Side-chain substitutions in a minibinder and their predicted effects

The target is a CarD-like/TRCF RNAP-interacting domain-containing protein from the Patescibacteria group.

Target sequence: MFKVGELLVRFGKILQVTEVKIDCLVLRPFFNSKSSHDLTYSIPNQNLKSGRLRRLVTKKQLELLFTNIFKKTSTAKEINVTESKVSLRSNDLADSLQLIKNLWVEKQTHAGFLPGGRLSLYQQALNQVSEEIAAVKGTLPDEAKLLVLTSLSKGQKLPTVVN

Starting binder sequence: SKEERKKALREAWDIAKKLEDATDEKDQKRLLKELIKAMIKYAKIKGNKRVYEFASKEIESLQ

The two are predicted to dock like this:
């Protein structure tokens, strides 16, 4: 199913397959941090189908997601913290980007303010998508984060409530 | 240089933080242009083709 060298996504972390064993998949973080430099992960085969691992989105899929989510001028969706946490655990880029957009719009409506729980979710979602976007575009996560913020800011129009 | 690169990236991030907090349309447009220009400067110093191509395309659309 997966091959050595493939990049996989697990809850916003980009992992590279280093070995395919009979009963598990061995992976390492693709983007190094000081604390994760030598870490390896073994994921049993029975956990591969749970949706906890997936392949990267394609460049075309990423462009489409940015267009459909960030260029959309719809009214901000009501934010529910419990639903937002479920969205982050879905391991789905579209759900994470939508969450970022919703929270960014809320932040803009309140003069840059988000309550502490929602601010943490916004930052977590942003960090998670930044790794995958970096892997797809061939940049560093910090650079990808700047790209996301630029795209959010360029495409933002708050919908006007009409009678 | 390393120090030049770090400074350029920090400058881009400082603008991005201000942009996140901006609510006035004139401020948003000004800060967005400043951010894109800072990203071009950073990308030139680092030699990062992907960031440079993104930022160069975005600045053309704002001219």
């Amino acid at each position: 199913m997966f091959k050595v060298g493939e990049l996989l996504v697990r809850f916003g972390k980009i992992l590279q397959v280093t070995e395919v064993k009979i009963d598990c998949l061995v992976l390492r973080p693709f983007f190094n941090s000081k604390s994760s430099h030598d870490l390896t992960y073994s994921i049993p085969n029975q956990n591969l189908k749970s949706g906890r691992l997936r392949r990267l989105v394609t460049k075309k899929q990423l462009e489409l997601l940015f267009t459909n989510i960030f260029k959309k001028t719809s009214t901000a969706k009501e934010i529910n913290v419990t639903e937002s946490k479920v969205s982050l655990r879905s391991n789905d880029l579209a759900d994470s980007l939508q969450l970022i957009k919703n929270l960014w719009v809320e932040k803009q409506t309140h003069a840059g303010f988000l309550p502490g729980g929602r601010l943490s979710l916004y930052q977590q979602a942003l960090n998670q998508v930044s790794e995958e976007i970096a892997a797809v575009k061939g940049t560093l996560p910090d650079e990808a984060k700047l790209l996301v913020l630029t795209s959010l800011s360029k495409g933002q129009k708050l919908p006007t409530v009409v009678n | 240089s390393k120090e030049e690169r770090k400074k350029a990236l920090r400058e881009a991030w400082d603008i991005a933080k201000k942009l996140e907090d901006a609510t006035d349309e004139k401020d948003q447009k000004r800060l967005l242009k400043e951010l894109i220009k800072a990203m071009i400067k950073y990308a030139k110093i680092k030699g990062n083709k992907r960031v440079y191509e993104f930022a160069s395309k975005e600045i053309e659309s704002l001219q």

All structures and outcomes described here are computational predictions, and none comes from an experiment.

The first trial makes the substitution Lys7Arg in helix 1 of the binder. For this variant, binding probably persists unchanged. Neither lysine nor arginine makes steady contact with the target, and the exchange preserves the positive charge. The starting design remains the running best.

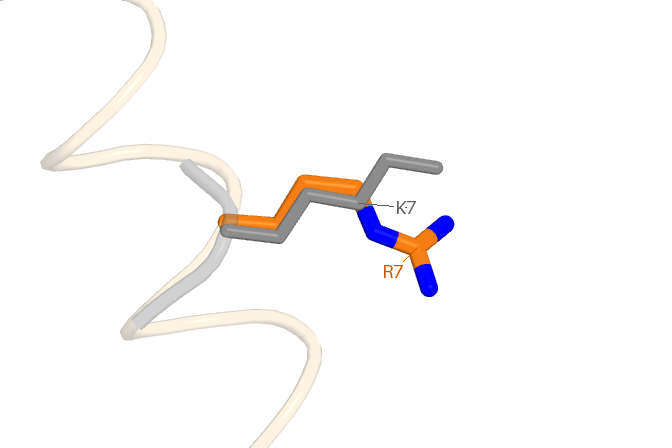
Binder substitution Lys7Arg, with the old side chain gray and the new one orange; target residues, blue in close-ups, are too distant to appear here. Here and below, any dashes link polar atoms that lie close in one sampled model; only those that persist from model to model count as bonds in the text.

Trial 2 makes Tyr42Glu in helix 2. This variant is predicted to lose much of its affinity. Tyr42 both packs against and hydrogen-bonds to the target's Glu143, whereas the variant cannot be placed reliably on the target. Glutamate probably fails because it removes the ring and sets one negative charge beside another.

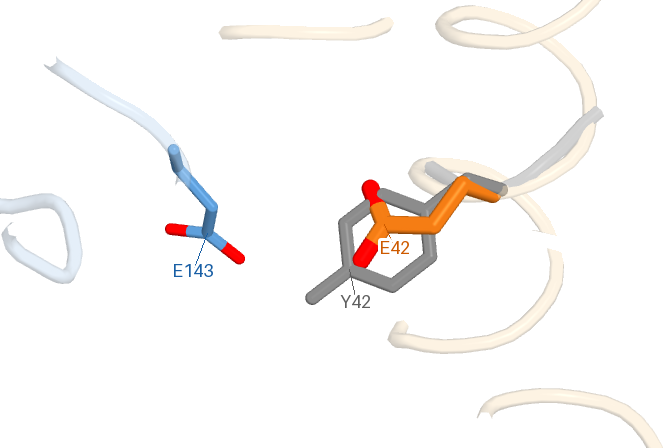
Tyr42Glu, overlaid on the earlier pose, beside target Glu143.

Carrying Met39Thr in helix 2, the binder of trial 3 is expected to bind far worse than the running best. Met39 lies against target Leu146 and Leu147, and with threonine the binding position becomes uncertain. A short, partly polar side chain presumably cannot cover these two leucines.

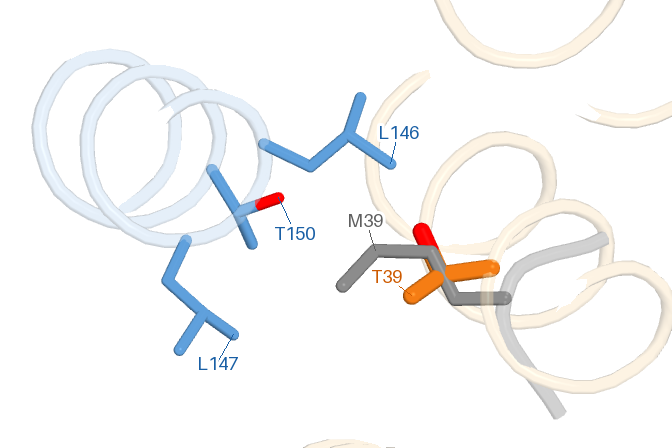
Met39Thr with target Leu146, Leu147 and Thr150.

Trial 4 combines Glu20Gln in helix 1 with Leu32Glu in helix 2. Predicted affinity after the pair is greatly reduced. Glu20 hydrogen-bonds to target Tyr122, shares a backbone hydrogen bond with Gln108 and touches Leu149, while Leu32 rests on target Thr150, Ser153 and Lys154. No dependable complex emerges for the variant. One substitution removes a charge and the other puts a charge at a packing site, but their effects cannot be separated.

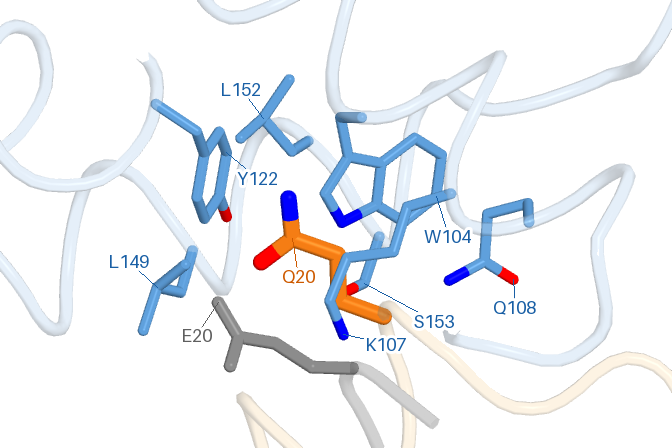
Glu20Gln, overlaid on the earlier pose, near target Lys107, Gln108, Tyr122 and Leu149.

For the Glu58Arg variant of trial 5, binding probably deteriorates. Glu58, in helix 3, packs against target Lys154 and forms a salt bridge with it. Arginine leaves the binder without a well-defined placement, plausibly because reversing the charge turns attraction into repulsion.

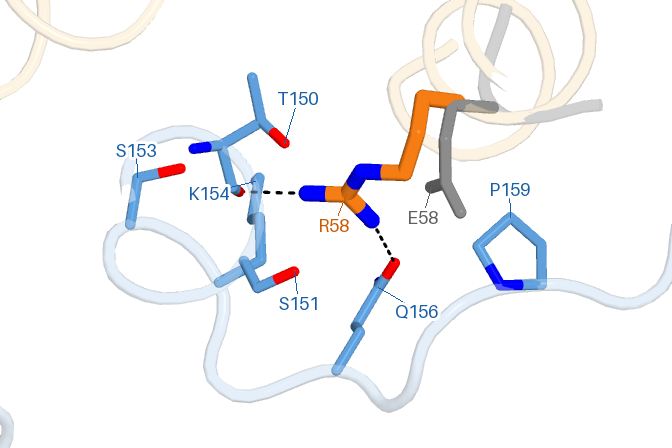
Glu58Arg near target Thr150, Ser151 and Lys154.

Trial 6 pairs Leu9Phe with Ala16Leu, both in helix 1. This variant is predicted to gain a great deal of affinity. Leu9 only grazes target Leu146, but Phe9 packs against Asp142, Glu143 and Leu146. Ala16 scarcely reaches target Leu146 and Leu149, but Leu16 sits against Leu149. The larger hydrophobic side chains appear to fill spare room, although neither can be credited alone.

Other contacts shift too. Binder Leu35 and Met39 now meet target Thr150. Binder Glu20 takes over from Asp21 in a salt bridge to target Lys107, giving up Tyr122 and Leu149. The double variant becomes the running best.

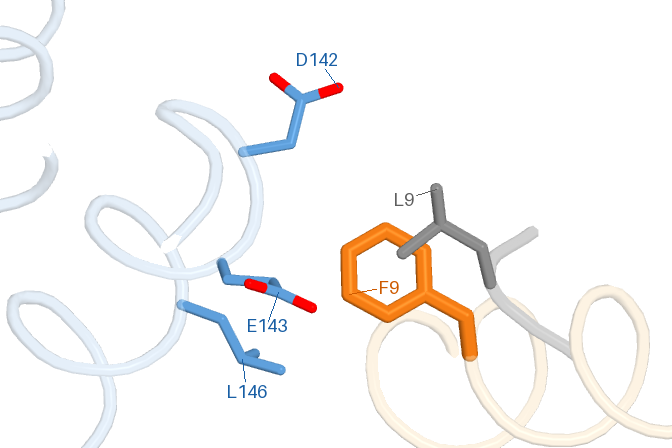
Leu9Phe with target Asp142, Glu143 and Leu146.

Carrying Phe9Gln and the loop substitution Asn48His, the binder of trial 7 is expected to bind far worse than the running best. Phe9 supplies the packing just described, and Asn48 hydrogen-bonds to target Glu143. The variant has no reliable binding position. Loss of the aromatic ring is a reasonable suspect, but histidine may also contribute.

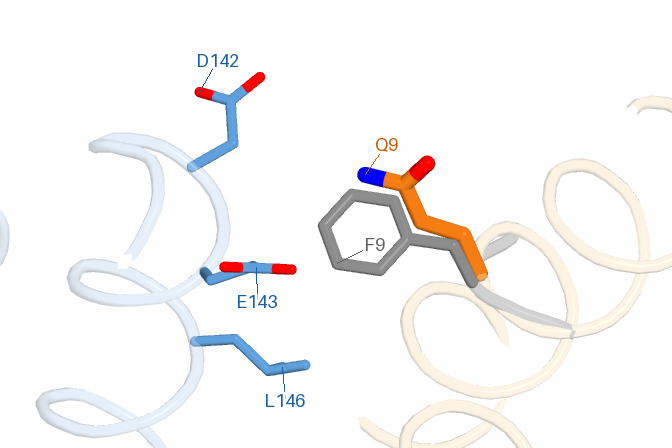
Phe9Gln, overlaid on the earlier pose, with target Asp142, Glu143 and Leu146.

Predicted affinity after Leu32Lys, in trial 8, is sharply reduced. In the running best, Leu32 packs against target Lys154, and with lysine the complex is no longer well defined. A leucine can lie along the hydrocarbon part of a lysine side chain, whereas a second lysine probably brings repulsion.

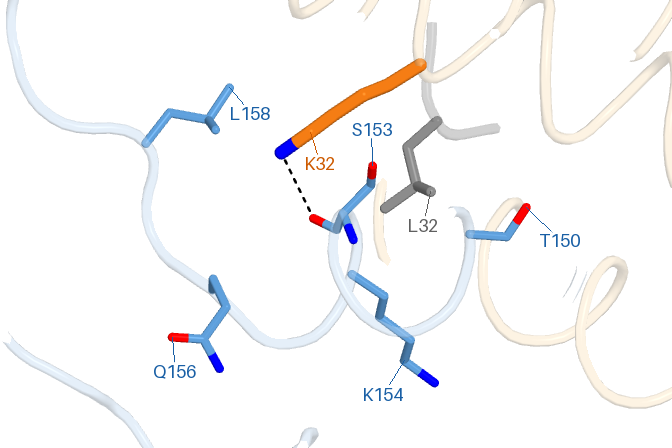
Leu32Lys near target Thr150, Ser153 and Lys154.

Trial 9 joins Met39Lys with Lys57Ile in helix 3. For this variant, binding probably deteriorates severely. Met39 covers target Leu146 and Thr150, while Lys57 only brushes target Glu63. The variant finds no convincing placement. A charge on the hydrophobic patch seems the likelier cause, given the earlier result with threonine, though Lys57Ile is not tested alone.

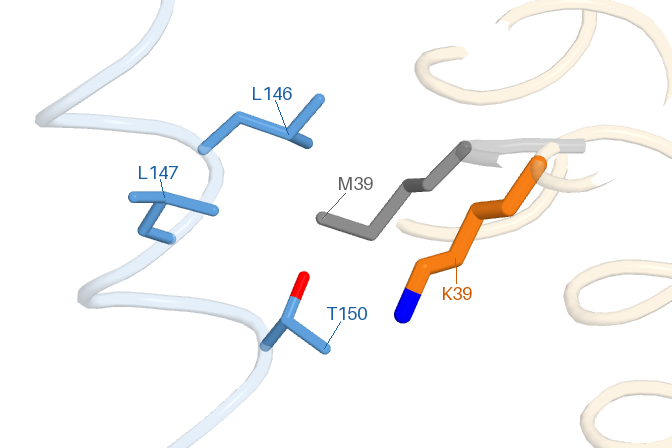
Met39Lys, overlaid on the earlier pose, with target Leu146, Leu147 and Thr150.

The variant of trial 10, with Trp13Val in helix 1 and Lys46Tyr in helix 2, is predicted to lose much of its affinity. Trp13 spreads across target Lys145, Leu146 and Leu149, and Lys46 forms a salt bridge with target Glu143. With both replaced, the binder's position is uncertain. The lost ring, the lost charge or both could be responsible.

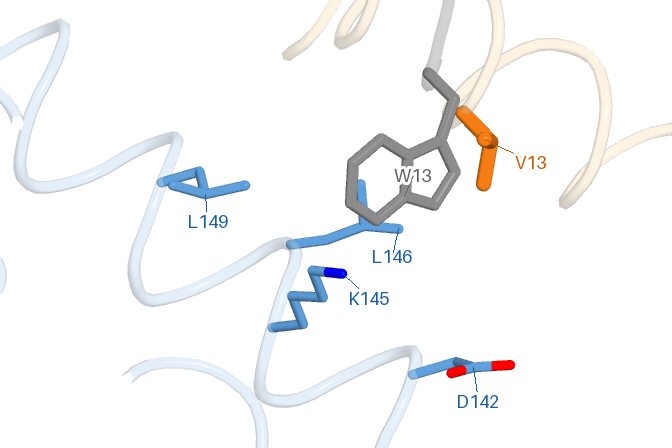
Trp13Val near target Lys145, Leu146 and Leu149.

Carrying Trp13Val alone, the binder of trial 11 is expected to bind far worse than the running best. Again no reliable complex forms in the prediction. Valine is hydrophobic, but apparently much too small to replace the broad indole ring. This substitution is enough to account for the preceding result, which leaves the effect of Lys46Tyr unknown.

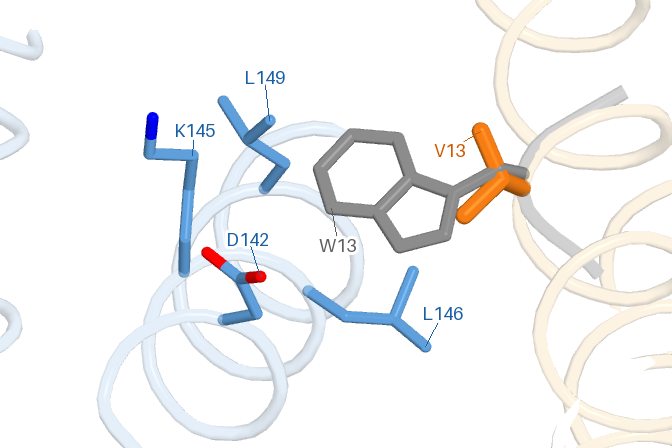
Trp13Val with target Asp142, Lys145, Leu146 and Leu149.

Predicted affinity after Lys46His, in trial 12, is essentially unchanged. The salt bridge to target Glu143 becomes a hydrogen bond, and binder Arg50 loses its packing against target Lys137. A hydrogen-bond donor thus seems adequate here, even without a full positive charge. The running best keeps Lys46.

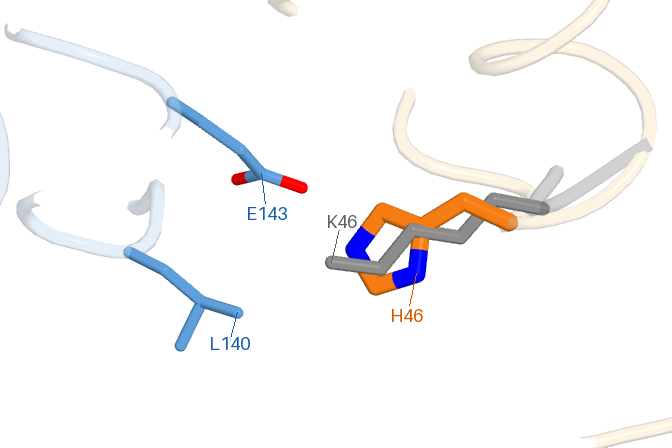
Lys46His with target Leu140 and Glu143.

For the Ser61Glu variant of trial 13, binding probably improves. Ser61, in helix 3, hydrogen-bonds to target Lys154, whereas Glu61 forms salt bridges with both Lys71 and Lys154. The longer, negatively charged side chain appears to suit this pair of lysines, even though binder Arg50 again stops packing against target Lys137. Glu61 is carried forward in the running best.

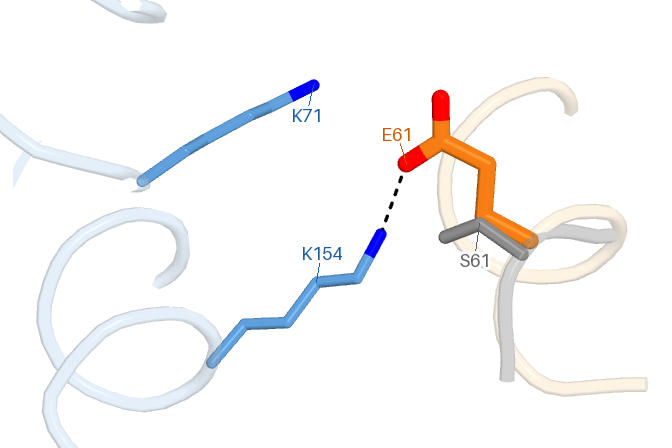
Ser61Glu with target Lys71 and Lys154.

The Asn48Gln variant of trial 14 is predicted to gain affinity. Both amides hydrogen-bond to target Glu143, so the contacts do not explain the gain. The extra methylene may let the loop reach its partner more comfortably. Gln48 joins the running best.

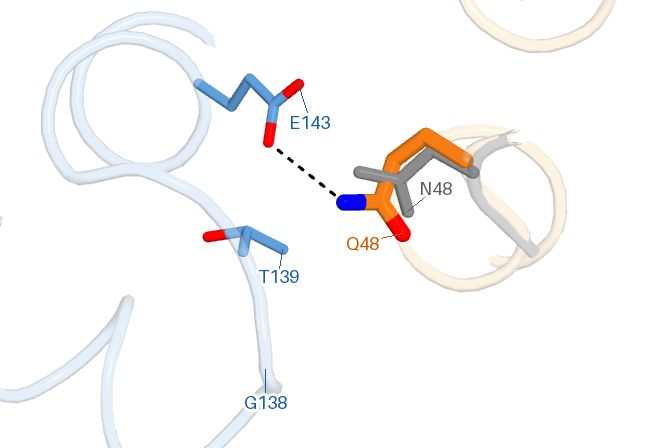
Asn48Gln near target Gly138, Thr139 and Glu143.

Carrying Leu16Asp, the binder of trial 15 is expected to bind far worse than the running best. Leu16 packs against target Leu149, and the aspartate variant has no dependable placement. Burying a carboxylate against a leucine would strip away its water without supplying a polar partner, which probably explains the loss.

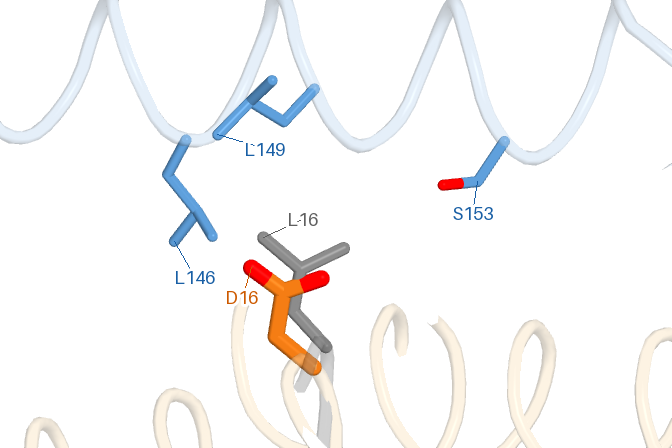
Leu16Asp, overlaid on the earlier pose, with target Leu146, Leu149 and Ser153.

Predicted affinity after Gln28Lys, in trial 16, is about the same. Gln28, in helix 2, packs against target Leu158. Lysine keeps that contact and adds hydrogen bonds to the target backbone at Ser153 and Gln156. Binder Glu25 also engages Leu158, but binder Leu19 and Thr23 lose their contacts with target Leu158 and Val161, respectively. The gains and losses may cancel, and Gln28 stays.

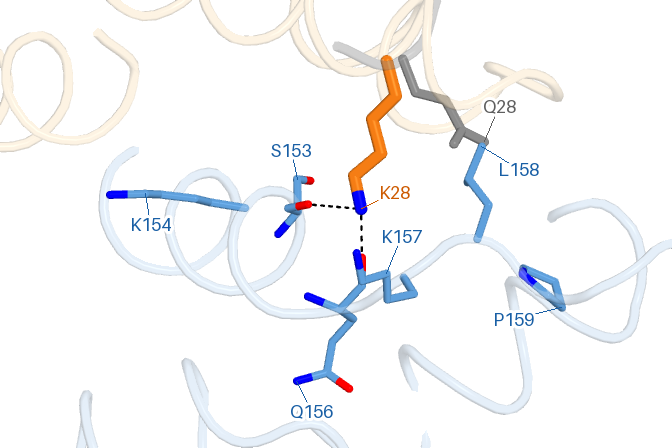
Gln28Lys near target Ser153, Gln156 and Leu158.

Trial 17 combines Leu19Met in helix 1 with Met39Leu. For this variant, binding probably deteriorates. Leu19 packs against target Ser153 and Leu158, whereas Met19 only skims Ser153. Leu39 retains the methionine's contacts with target Leu146 and Thr150, but the backbone hydrogen bond between binder Glu20 and target Gln108 disappears. Both substitutions preserve hydrophobicity, so side-chain shape may matter at either site.

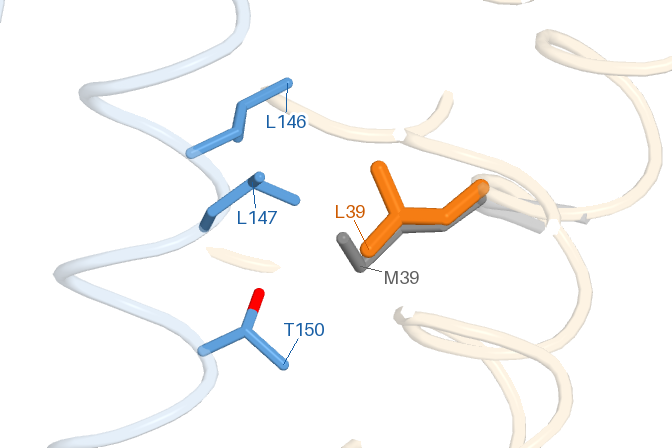
Met39Leu with target Leu146, Leu147 and Thr150.

The Leu19Ala variant of trial 18 is predicted to keep its affinity. Alanine makes no steady target contact, and binder Thr23 leaves target Val161, while binder Leu16 and Leu32 pick up target Leu146 and Ser153, respectively. The packing of Leu19 therefore seems dispensable. This casts suspicion on Met39Leu in the previous trial, although Met19 could interfere in a way that alanine does not. The running best retains Leu19.

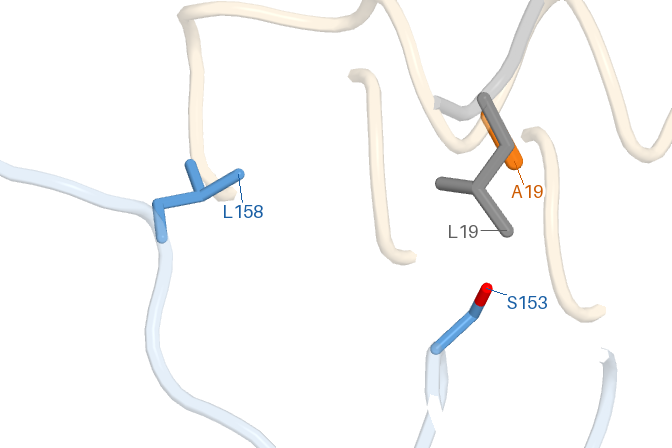
Leu19Ala with target Ser153 and Leu158.

Carrying Leu32Glu and Gln48Ser, the binder of trial 19 is expected to bind far worse than the running best. Glu32 still packs against target Lys154 and adds a salt bridge to Lys157, but the short Ser48 hardly reaches target Glu143, and the hydrogen bond is lost. Binder Leu19 and Gln28 also leave target Leu158, and Thr23 leaves Val161. Either substitution may be responsible, and the new salt bridge does not rescue the pair.

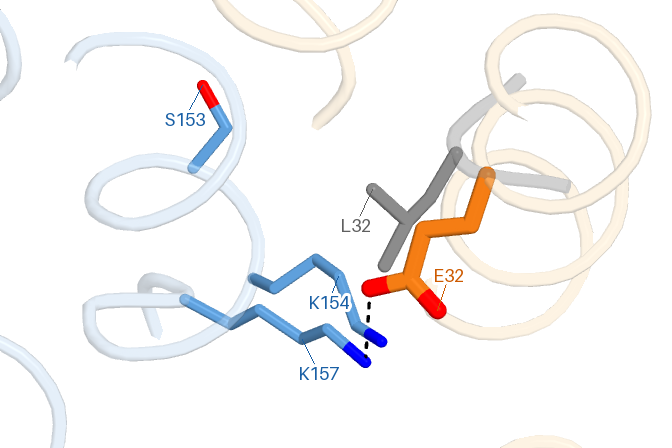
Leu32Glu with target Ser153, Lys154 and Lys157.

The overall best design is that of trial 14, carrying Leu9Phe, Ala16Leu, Asn48Gln and Ser61Glu. It is predicted to bind far better than the starting design, and its interface is modelled with confidence.

Final binder sequence: SKEERKKAFREAWDILKKLEDATDEKDQKRLLKELIKAMIKYAKIKGQKRVYEFASKEIEELQ

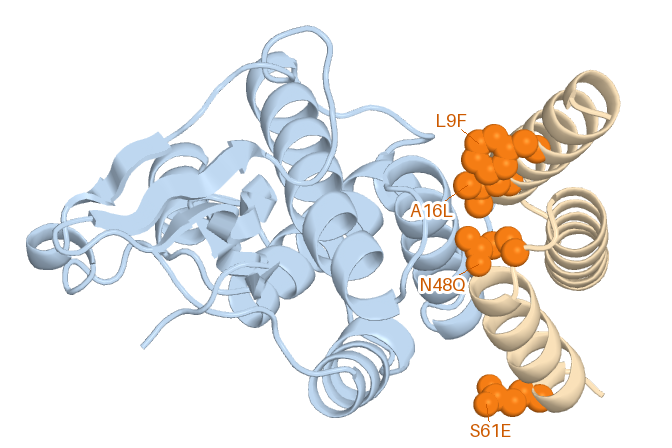
The final complex, with the target pale blue, the binder pale orange and the side chains that differ from the start shown as orange spheres.

The predictions favor a binder that covers the target helix bearing Leu146, Leu147, Leu149 and Thr150 with large hydrophobic side chains. Binder Phe9, Trp13, Leu16 and Met39 do this, alongside Leu35, Val51 and Phe54, which are never varied. Around target Glu143, the favored arrangement is a ring of hydrogen-bond donors: tyrosine at binder position 42, lysine or histidine at 46, and glutamine at 48. Target Lys71 and Lys154 are best met by glutamates at binder positions 58 and 61, with Leu32 packed against Lys154.

Binder positions 7, 19 and 28 tolerate some change. The predictions argue against shrinking Trp13 or Met39, placing charge on the leucine patch, and setting an acid beside target Glu143 or a base beside target Lys154. Added contacts alone do not guarantee a predicted gain, especially when others are lost in exchange.